Design review of a minibinder against alpha-monoglucosyldiacylglycerol synthase

The target was alpha-monoglucosyldiacylglycerol synthase from Actinomycetaceae.

Target sequence: MRIVLVSDTFRPTMGGIETQVGALADHLHARGHDIVVLTCTPKGDALSTSPYPVLRSSWRNPFNAPIDPKAPRRFTDFIRRFNPDVVHYHMGELTPVVQSVLLNLKDSRIPQVVTVHSLWDPRVTIPAFRAIARRTGLSKAPIIWTGVSELVNEQIRQVLGPNICVSTLHNGVDVAPWQRPPVAHQGIVAVTATRFAPRKRVDALIDILSETRRRWDSYSRGHAGDFPLRAVVAGEGPLFDGVQRRVERSELGNWLLLPGRLSAAQLQDLYARSDIFLAPSVKESASIAGREALASGLAVMTRSQSGLAEVVENDLNGWCLDNDDEMIEALVSVLEAPAQLEPIHEHNRSEEFPFTWEKVIEATENYYRRAQELASAGA

Starting binder sequence: SSPAYFIYMMKLLLIKQMALAMEDVDANASFSEEEKERRKRKIIRRYKKTYLEVFGSTDDFYELFSLF

Predicted complex (target, then binder):
């Protein structure tokens, strides 16, 4: 197929949307599709090439954001001239370029698919999008709507109406590099990989780990042994320096490591030596890192409010936890009875992983066929 | 219209970026309360100046900020 992908943000910028759209484009190309990517991310300094065209409309702007006031018209005009078999829009929360291109083309005969990658703020963004959708008639346009989780799909329904047909397009994982043989190690190793930002609840994670140690010490008065947990919290961000000082000034530093940003290969090596992935965030649309941890065979502890919880089933592949206190209790329980991890690890290593790029591409191609049928029915 | 929608979303994007930058200041345990307030005032000044340069007016700046 001749496929146009539209995304305000793309490689070489690092992040969830950029990683997924880039991998999607690569896998669609590998299946023999003719891909063009339209983005506002400038080309990076590194000499990198793509086997498909990446058309960039960039603007050095005070926002330091991947936007260009000229891009909506340029991309709309390109799409009309290119006459693709499908346009696939990749939407975040405040991604005005892709959203404007969508509005320009919504009533066209071009087959159209939207994927929403992000949660929308319920007080500001959802009301704004609802008002725009009502004024423009967006809910009646011949568009296939997808979200990366049911949590995202529900927000799409809040904007477009309860009767809108919305389907899930999961985040994909290149599974092979994550499915490494487990490496024997002492004790229990818990890992997190996240941006060090307030929305990721990194300070709450440190509180959870600190309280886990405190309860272990209280519960185990007279224990001769060492605290059996080691924690590795990988990532960088605005909170990193403060968290690092907090850990270094306390006894947490004896068993909690802050390695900074790890490469994918370094993270894969770390997961092979780990037992539990901790996901304390509640405002999470899906979680690529959580899926990578599942592919690596780790037990996942996630908050029930997170989109990651949709792929975690209690006592099967991890635990969904309603609050931080439950996460602390789950950690203490595992430390008291580590054998309970064995069936979870065995399940996660033996089950066919459901979020492979092969499966995500098959789903994507099915949505493209449905978009073509929908566009033809309007003819 | 699409141009009006694009401008509105750009305004929200700038204001959200400012709100996130201020949140990061408040979350930094290394800053005293005085330092936090000083840095937040600098952030507001910078973003308001940028807003004026891009949109030609700040008439709705504080109204949109109050949403966050």
């Amino acid at each position: 197929m001749r496929i146009v992908l539209v995304s305000d943000t793309f490689r070489p910028t690092m992040g969830g949307i950029e990683t997924q759209v880039g991998a999607l484009a690569d896998h669609l190309h590998a299946r023999g599709h003719d891909i063009v990517v339209l983005t506002c991310t400038p080309k990076g300094d590194a000499l990198s090439t793509s086997p498909y065209p990446v058309l960039r409309s960039s603007w050095r702007n005070p926002f330091n954001a991947p936007i260009d006031p000229k891009a909506p018209r340029r991309f709309t005009d390109f799409i009309r001239r290119f006459n693709p078999d499908v346009v696939h829009y990749h939407m975040g929360e405040l991604t005005p370029v892709v959203q404007s291109v969508l509005l320009n083309l919504k009533d066209s005969r071009i087959p159209q698919v939207v994927t929403v990658h992000s949660l929308w703020d319920p007080r500001v963004t959802i009301p704004a999008f609802r008002a725009i959708a009502r004024r423009t008639g967006l809910s009646k346009a011949p568009i296939i709507w997808t979200g990366v989780s049911e949590l995202v799909n529900e927000q799409i329904r809040q904007v477009l109406g309860p009767n809108i047909c919305v389907s899930t397009l999961h985040n994909g994982v290149d599974v092979a590099p994550w499915q490494r043989p487990p490496v024997a190690h002492q004790g229990i190793v818990a890992v997190t990989a996240t941006r060090f930002a307030p929305r990721k609840r990194v300070d709450a994670l440190i509180d959870i780990l600190s309280e886990t140690r405190r309860r272990w010490d209280s519960y185990s008065r007279g224990h001769a042994g060492d605290f059996p947990l080691r924690a590795v919290v990988a990532g960088e961000g605005p909170l990193f320096d403060g968290v690092q000082r907090r850990v270094e000034r306390s006894e947490l530093g004896n068993w909690l490591l802050l390695p900074g940003r790890l490469s994918a290969a370094q993270l894969q090596d770390l997961y092979a030596r780990s037992d539990i992935f901790l996901a304390p965030s509640v405002k999470e649309s899906a979680s690529i890192a959580g899926r990578e941890a599942l592919a690596s065979g780790l037990a996942v502890m996630t908050r029930s409010q997170s989109g990651l919880a949709e792929v975690v089933e209690n006592d099967l592949n991890g635990w969904c936890l309603d609050n931080d206190d439950e996460m602390i209790e789950a950690l203490v329980s595992v430390l008291e009875a580590p054998a309970q991890l064995e069936p979870i690890h065995e399940h996660n290593r033996s089950e066919e992983f459901p979020f492979t790029w092969e499966k995500v591409i098959e789903a994507t191609e099915n949505y493209y066929r449905r978009a073509q049928e929908l566009a033809s029915a309007g003819a | 219209s699409s141009p009006a929608y694009f401008i509105y979303m750009m305004k929200l994007l700038l204001i959200k970026q400012m709100a996130l930058a201020m949140e990061d200041v408040d979350a930094n345990a290394s800053f005293s309360e005085e330092e936090k307030e000083r840095r937040k005032r600098k952030i507001i000044r910078r973003y308001k100046k940028t807003y004026l340069e891009v949109f030609g007016s700040t008439d709705d700046f504080y109204e949109l900020f109050s949403l966050f």

Every structure and ranking here came from prediction, and no affinity was measured.

The first variant, p.Phe6Leu in the binder's first helix, ranked level with the starting design, which remained the parent sequence. Phe6 had rested against target Pro69, Pro72, Pro96 and Val97. Leucine kept the prolines but lost Val97, and binder Leu13 lost target Ile67. The aromatic ring appeared dispensable here.

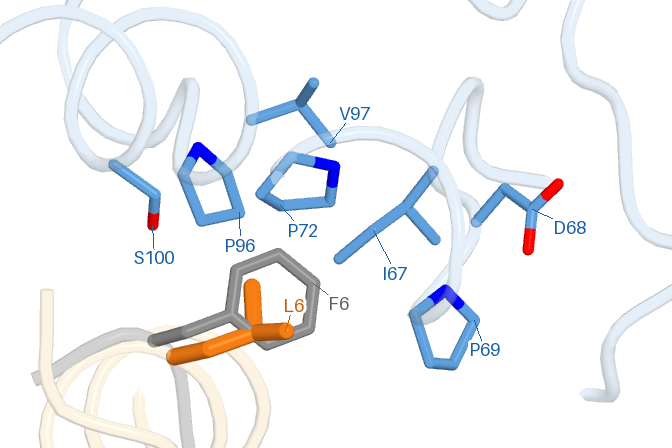
Binder p.Phe6Leu is shown with the old side chain in gray, the new one in orange, and target residues including Pro69, Pro72, Pro96 and Val97 in blue. These views use one predicted model apiece and draw its polar contacts as dashes; the discussion ignores those that don't recur across predictions.

At the same position, p.Phe6Arg underperformed severely in silico and was dropped. The binder could not be placed reliably, leaving no new contacts to compare. A long, charged side chain was probably a poor match for the nonpolar patch that phenylalanine had covered.

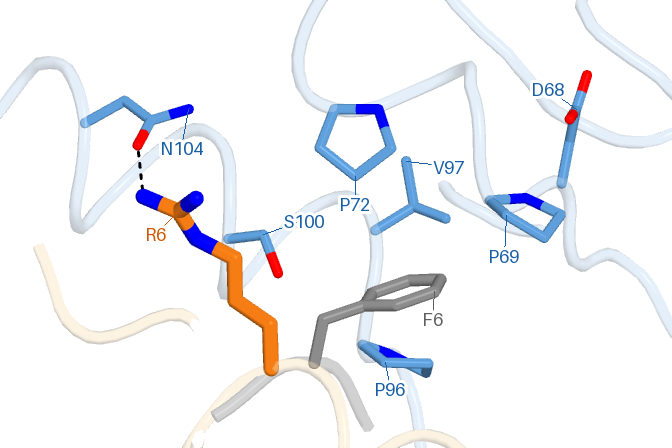
Binder p.Phe6Arg is shown with target Pro69, Pro72, Pro96 and Val97.

Combining p.Leu12Phe in the first helix with p.Phe55Tyr in the second ranked far lower than the parent sequence, and neither was kept. Binder Leu12 had contacted target Leu94, and binder Phe55 target Phe63, but the variant yielded no dependable arrangement. Either the larger ring at 12 or the added hydroxyl at 55 could have interfered.

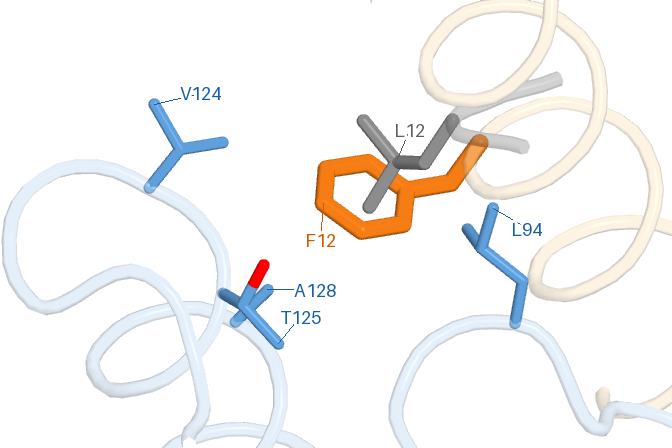
Binder p.Leu12Phe is shown with target Leu94, Val124, Thr125 and Ala128.

The first-helix substitution p.Leu20Tyr was predicted to be harmless, with no real change in rank. Leucine had only grazed target Arg199, whereas tyrosine lay against it, and binder Lys16 picked up target Glu93. These added contacts brought no evident benefit, and the parent sequence stood.

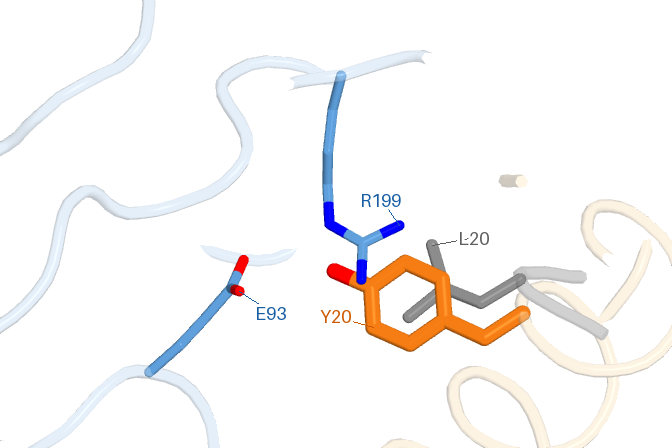
Binder p.Leu20Tyr is shown with target Glu93 and Arg199.

With p.Phe6Gly, the modelled interaction got stronger, and the variant became the parent sequence. Glycine gave up the ring's packing and merely brushed target Pro96 and Ser100. Binder Met10, a helical turn away, left target Trp59 and reached Asp68, Pro69 and Pro72. Removing the ring may have let methionine settle onto this patch, outweighing the contacts that binder Leu13 and Leu14 lost with target Ile67 and Phe63, respectively.

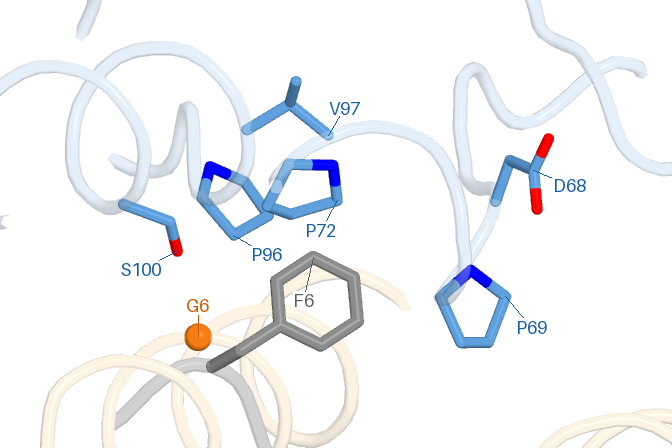
Binder p.Phe6Gly is shown with target Asp68, Pro69, Pro72, Pro96 and Ser100.

Further along the first helix, p.Leu13Val outperformed the parent sequence in silico and was carried forward. Valine preserved leucine's contacts with target Leu94 and Pro96 and added Ile67. Binder Tyr5 traded target Thr136 for Ala128 and Gln99, recovering a hydrogen bond to Gln99 seen in the starting design. The shorter, branched side chain may have seated the helix better.

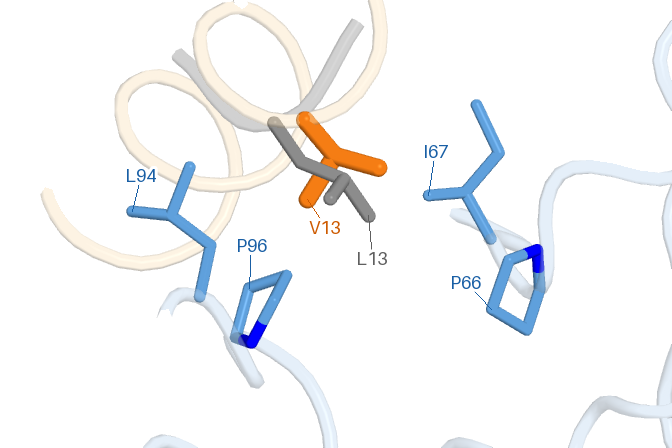
Binder p.Leu13Val is shown with target Pro66, Ile67, Leu94 and Pro96.

The pair p.Met10Tyr and p.Val54Trp was predicted to be very harmful and was discarded. Binder Met10 had fitted among target Ile67, Asp68, Pro69, Pro72 and Pro96, while Val54, on the binder's second helix, had met target Trp59, Ile67 and Pro69. No trustworthy complex emerged for the variant. Large rings plausibly crowded this shared surface, although the effect could not be assigned to either substitution.

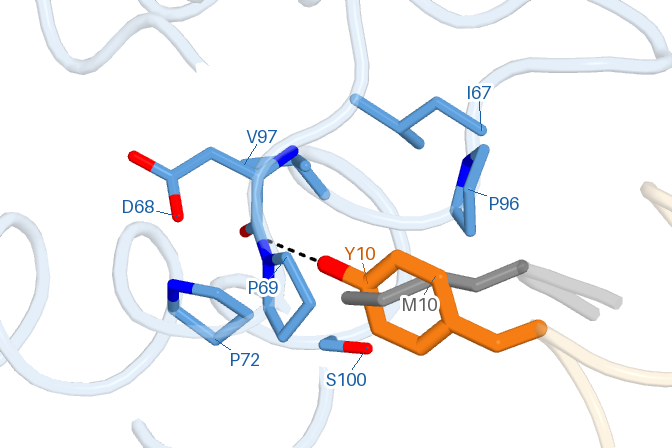
Binder p.Met10Tyr is shown with target Ile67, Asp68, Pro69, Pro72 and Pro96.

Near the start of the first helix, p.Tyr5Phe made the modelled interaction much weaker, so tyrosine stayed. Tyr5 had hydrogen-bonded to target Gln99 and also lain against Leu103, Ala128, Phe129 and Ile132; phenylalanine retained only Ile132. Binder Met9 gained target Leu94 and Phe129, while binder Leu67 lost target Val124. Since only a hydroxyl was removed, its hydrogen bond probably held the ring in position.

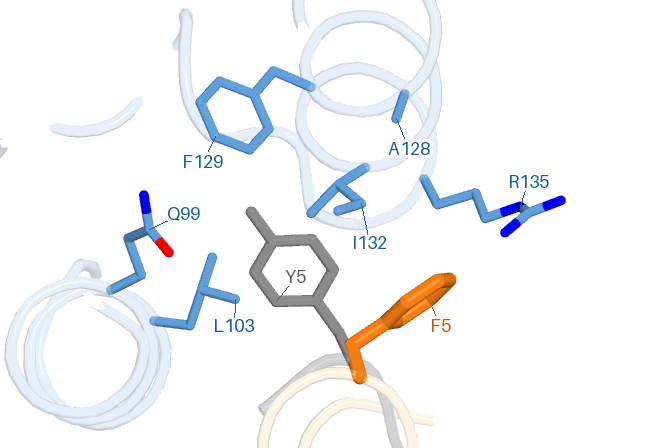
Binder p.Tyr5Phe is shown with target Gln99, Leu103, Ala128, Phe129 and Ile132.

The p.Val13Ala variant ranked far lower and was set aside. Alanine kept target Pro96 but no longer reached Ile67 or Leu94, and binder Tyr5 shifted from target Gln99 and Ala128 to Thr136, losing its hydrogen bond. Gains elsewhere, including a salt bridge from binder Lys16 to target Asp121, did not compensate. Position 13 seemed to need an intermediate size, with leucine too long and alanine too short.

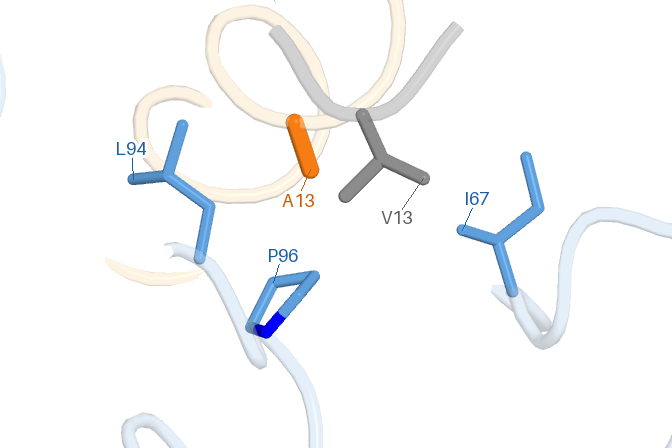
Binder p.Val13Ala is shown with target Ile67, Leu94 and Pro96.

Together, p.Ile7Glu in the first helix and p.Thr50Phe in the second underperformed by a wide margin in silico and were not retained. Glutamate gave up isoleucine's contact with target Pro69 and found no stable partner. Phenylalanine extended threonine's contact with target Phe63 to Trp59, Asn61 and Pro62, but binder Ala27 lost target Pro198 and binder Val54 lost target Ile67. The new charge, the new bulk or both could have been responsible.

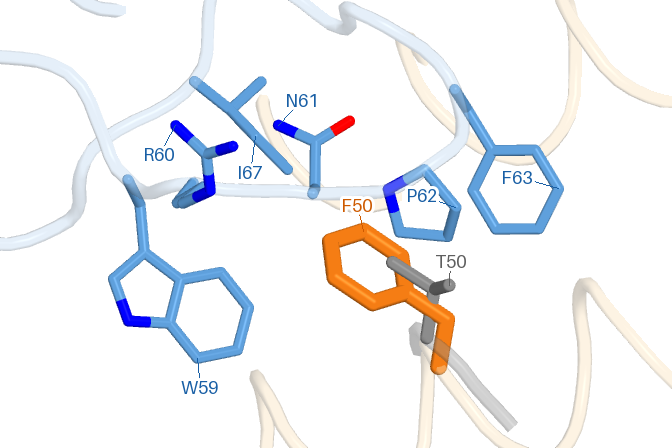
Binder p.Thr50Phe is shown with target Trp59, Asn61, Pro62 and Phe63.

Pairing p.Ser2Ile in the first helix with p.Arg46Gly in the second was predicted to be helpful, and both entered the parent sequence. Serine had scarcely reached target Ile132, whereas isoleucine nestled against target Leu103 and Thr136. Arginine had leaned on target Phe63, which glycine only skimmed. Added nonpolar packing at position 2 was a plausible explanation, but neither substitution was tested alone.

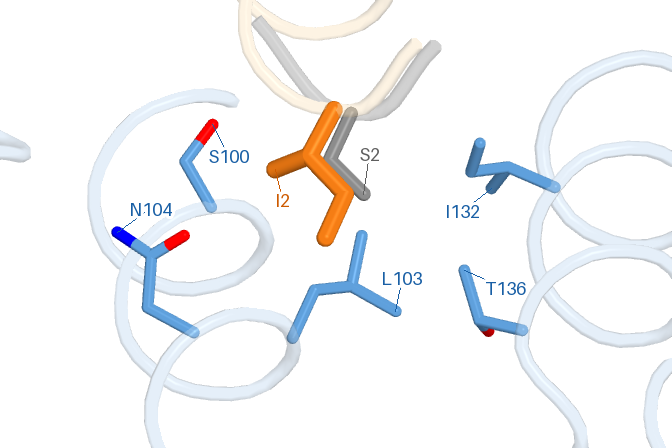
Binder p.Ser2Ile is shown with target Leu103, Ile132 and Thr136.

After p.Leu14Glu in the first helix, the modelled interaction became far weaker, and leucine was kept. Both side chains contacted target Ile67. Binder Gln17 gained target Ala65, while binder Ala27 and Val54 lost target Pro238 and Ile67, respectively. A likely cost was stripping water from a carboxylate beside a nonpolar side chain.

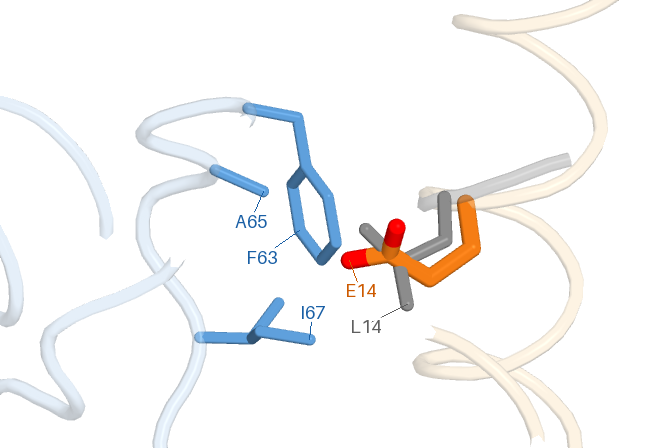
Binder p.Leu14Glu is shown with target Phe63, Ala65 and Ile67.

A variant carrying p.Leu12Met in the first helix and p.Asn28Tyr in the following loop ranked about even with the parent sequence and did not replace it. Position 12 moved from target Leu94 to Val124, and tyrosine settled on target Pro238, which asparagine had only grazed. Binder Met9 gained target Val124 and Thr125, and binder Lys16 formed a salt bridge with target Asp121. Binder Ser30 lost its hydrogen bond to target Asp241, and binder Leu67 left target Val124, so gains and losses may have cancelled.

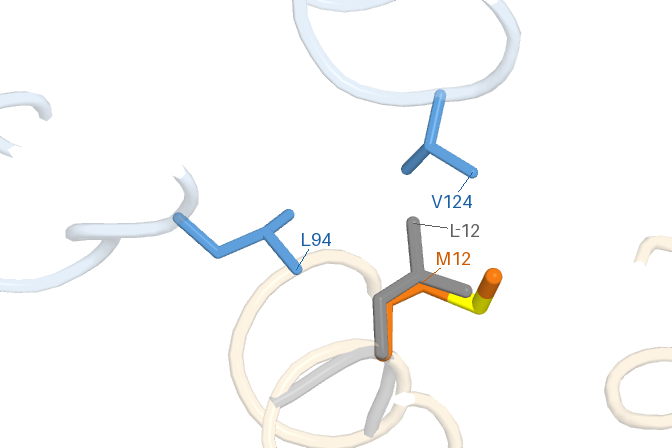
Binder p.Leu12Met is shown with target Leu94 and Val124.

The best design overall carried p.Ser2Ile, p.Phe6Gly, p.Leu13Val and p.Arg46Gly. It ranked far higher than the start, and its interface was predicted with confidence.

Final binder sequence: SIPAYGIYMMKLVLIKQMALAMEDVDANASFSEEEKERRKRKIIRGYKKTYLEVFGSTDDFYELFSLF

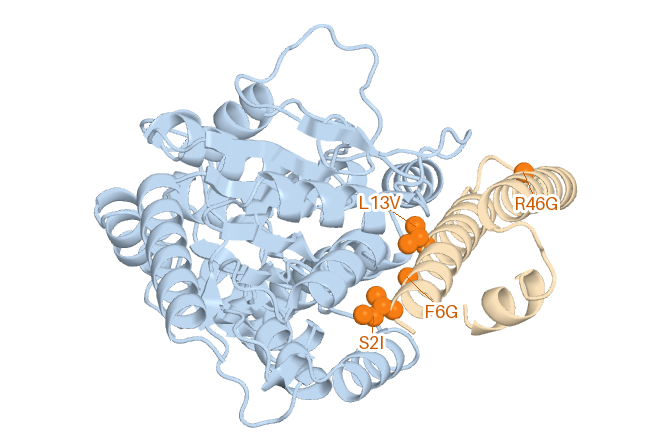
The final complex is shown with the target in pale blue, the binder in pale orange and the side chains that differ from the start as orange spheres.

The predictions favored a binder whose first helix fitted closely against the largely nonpolar surface around target Ile67, Pro69, Leu94 and Pro96. The clearest preferences on the binder were tyrosine at 5, hydrogen-bonded to target Gln99; glycine at 6, apparently leaving room for Met10; valine at 13; and leucine over glutamate at 14. Isoleucine at 2 and glycine at 46 were favored as a pair.

The best model also placed binder Tyr47 and Thr50 on target Phe63, and binder Val54 on target Trp59, Ile67 and Pro69. Salt bridges joined binder Lys16 to target Glu93 and binder Asp24 to target Arg195, though neither binder position was varied.

The predictions argued against arginine at binder position 6, glutamate at 14, removing the Tyr5 hydroxyl and shrinking position 13 to alanine. Larger aromatic residues at 10, 12, 50 and 54, tyrosine at 55 and glutamate at 7 were suspect, although each was tried only in a pair. Overall, side chains of matching size and polarity appeared to matter more than added contacts.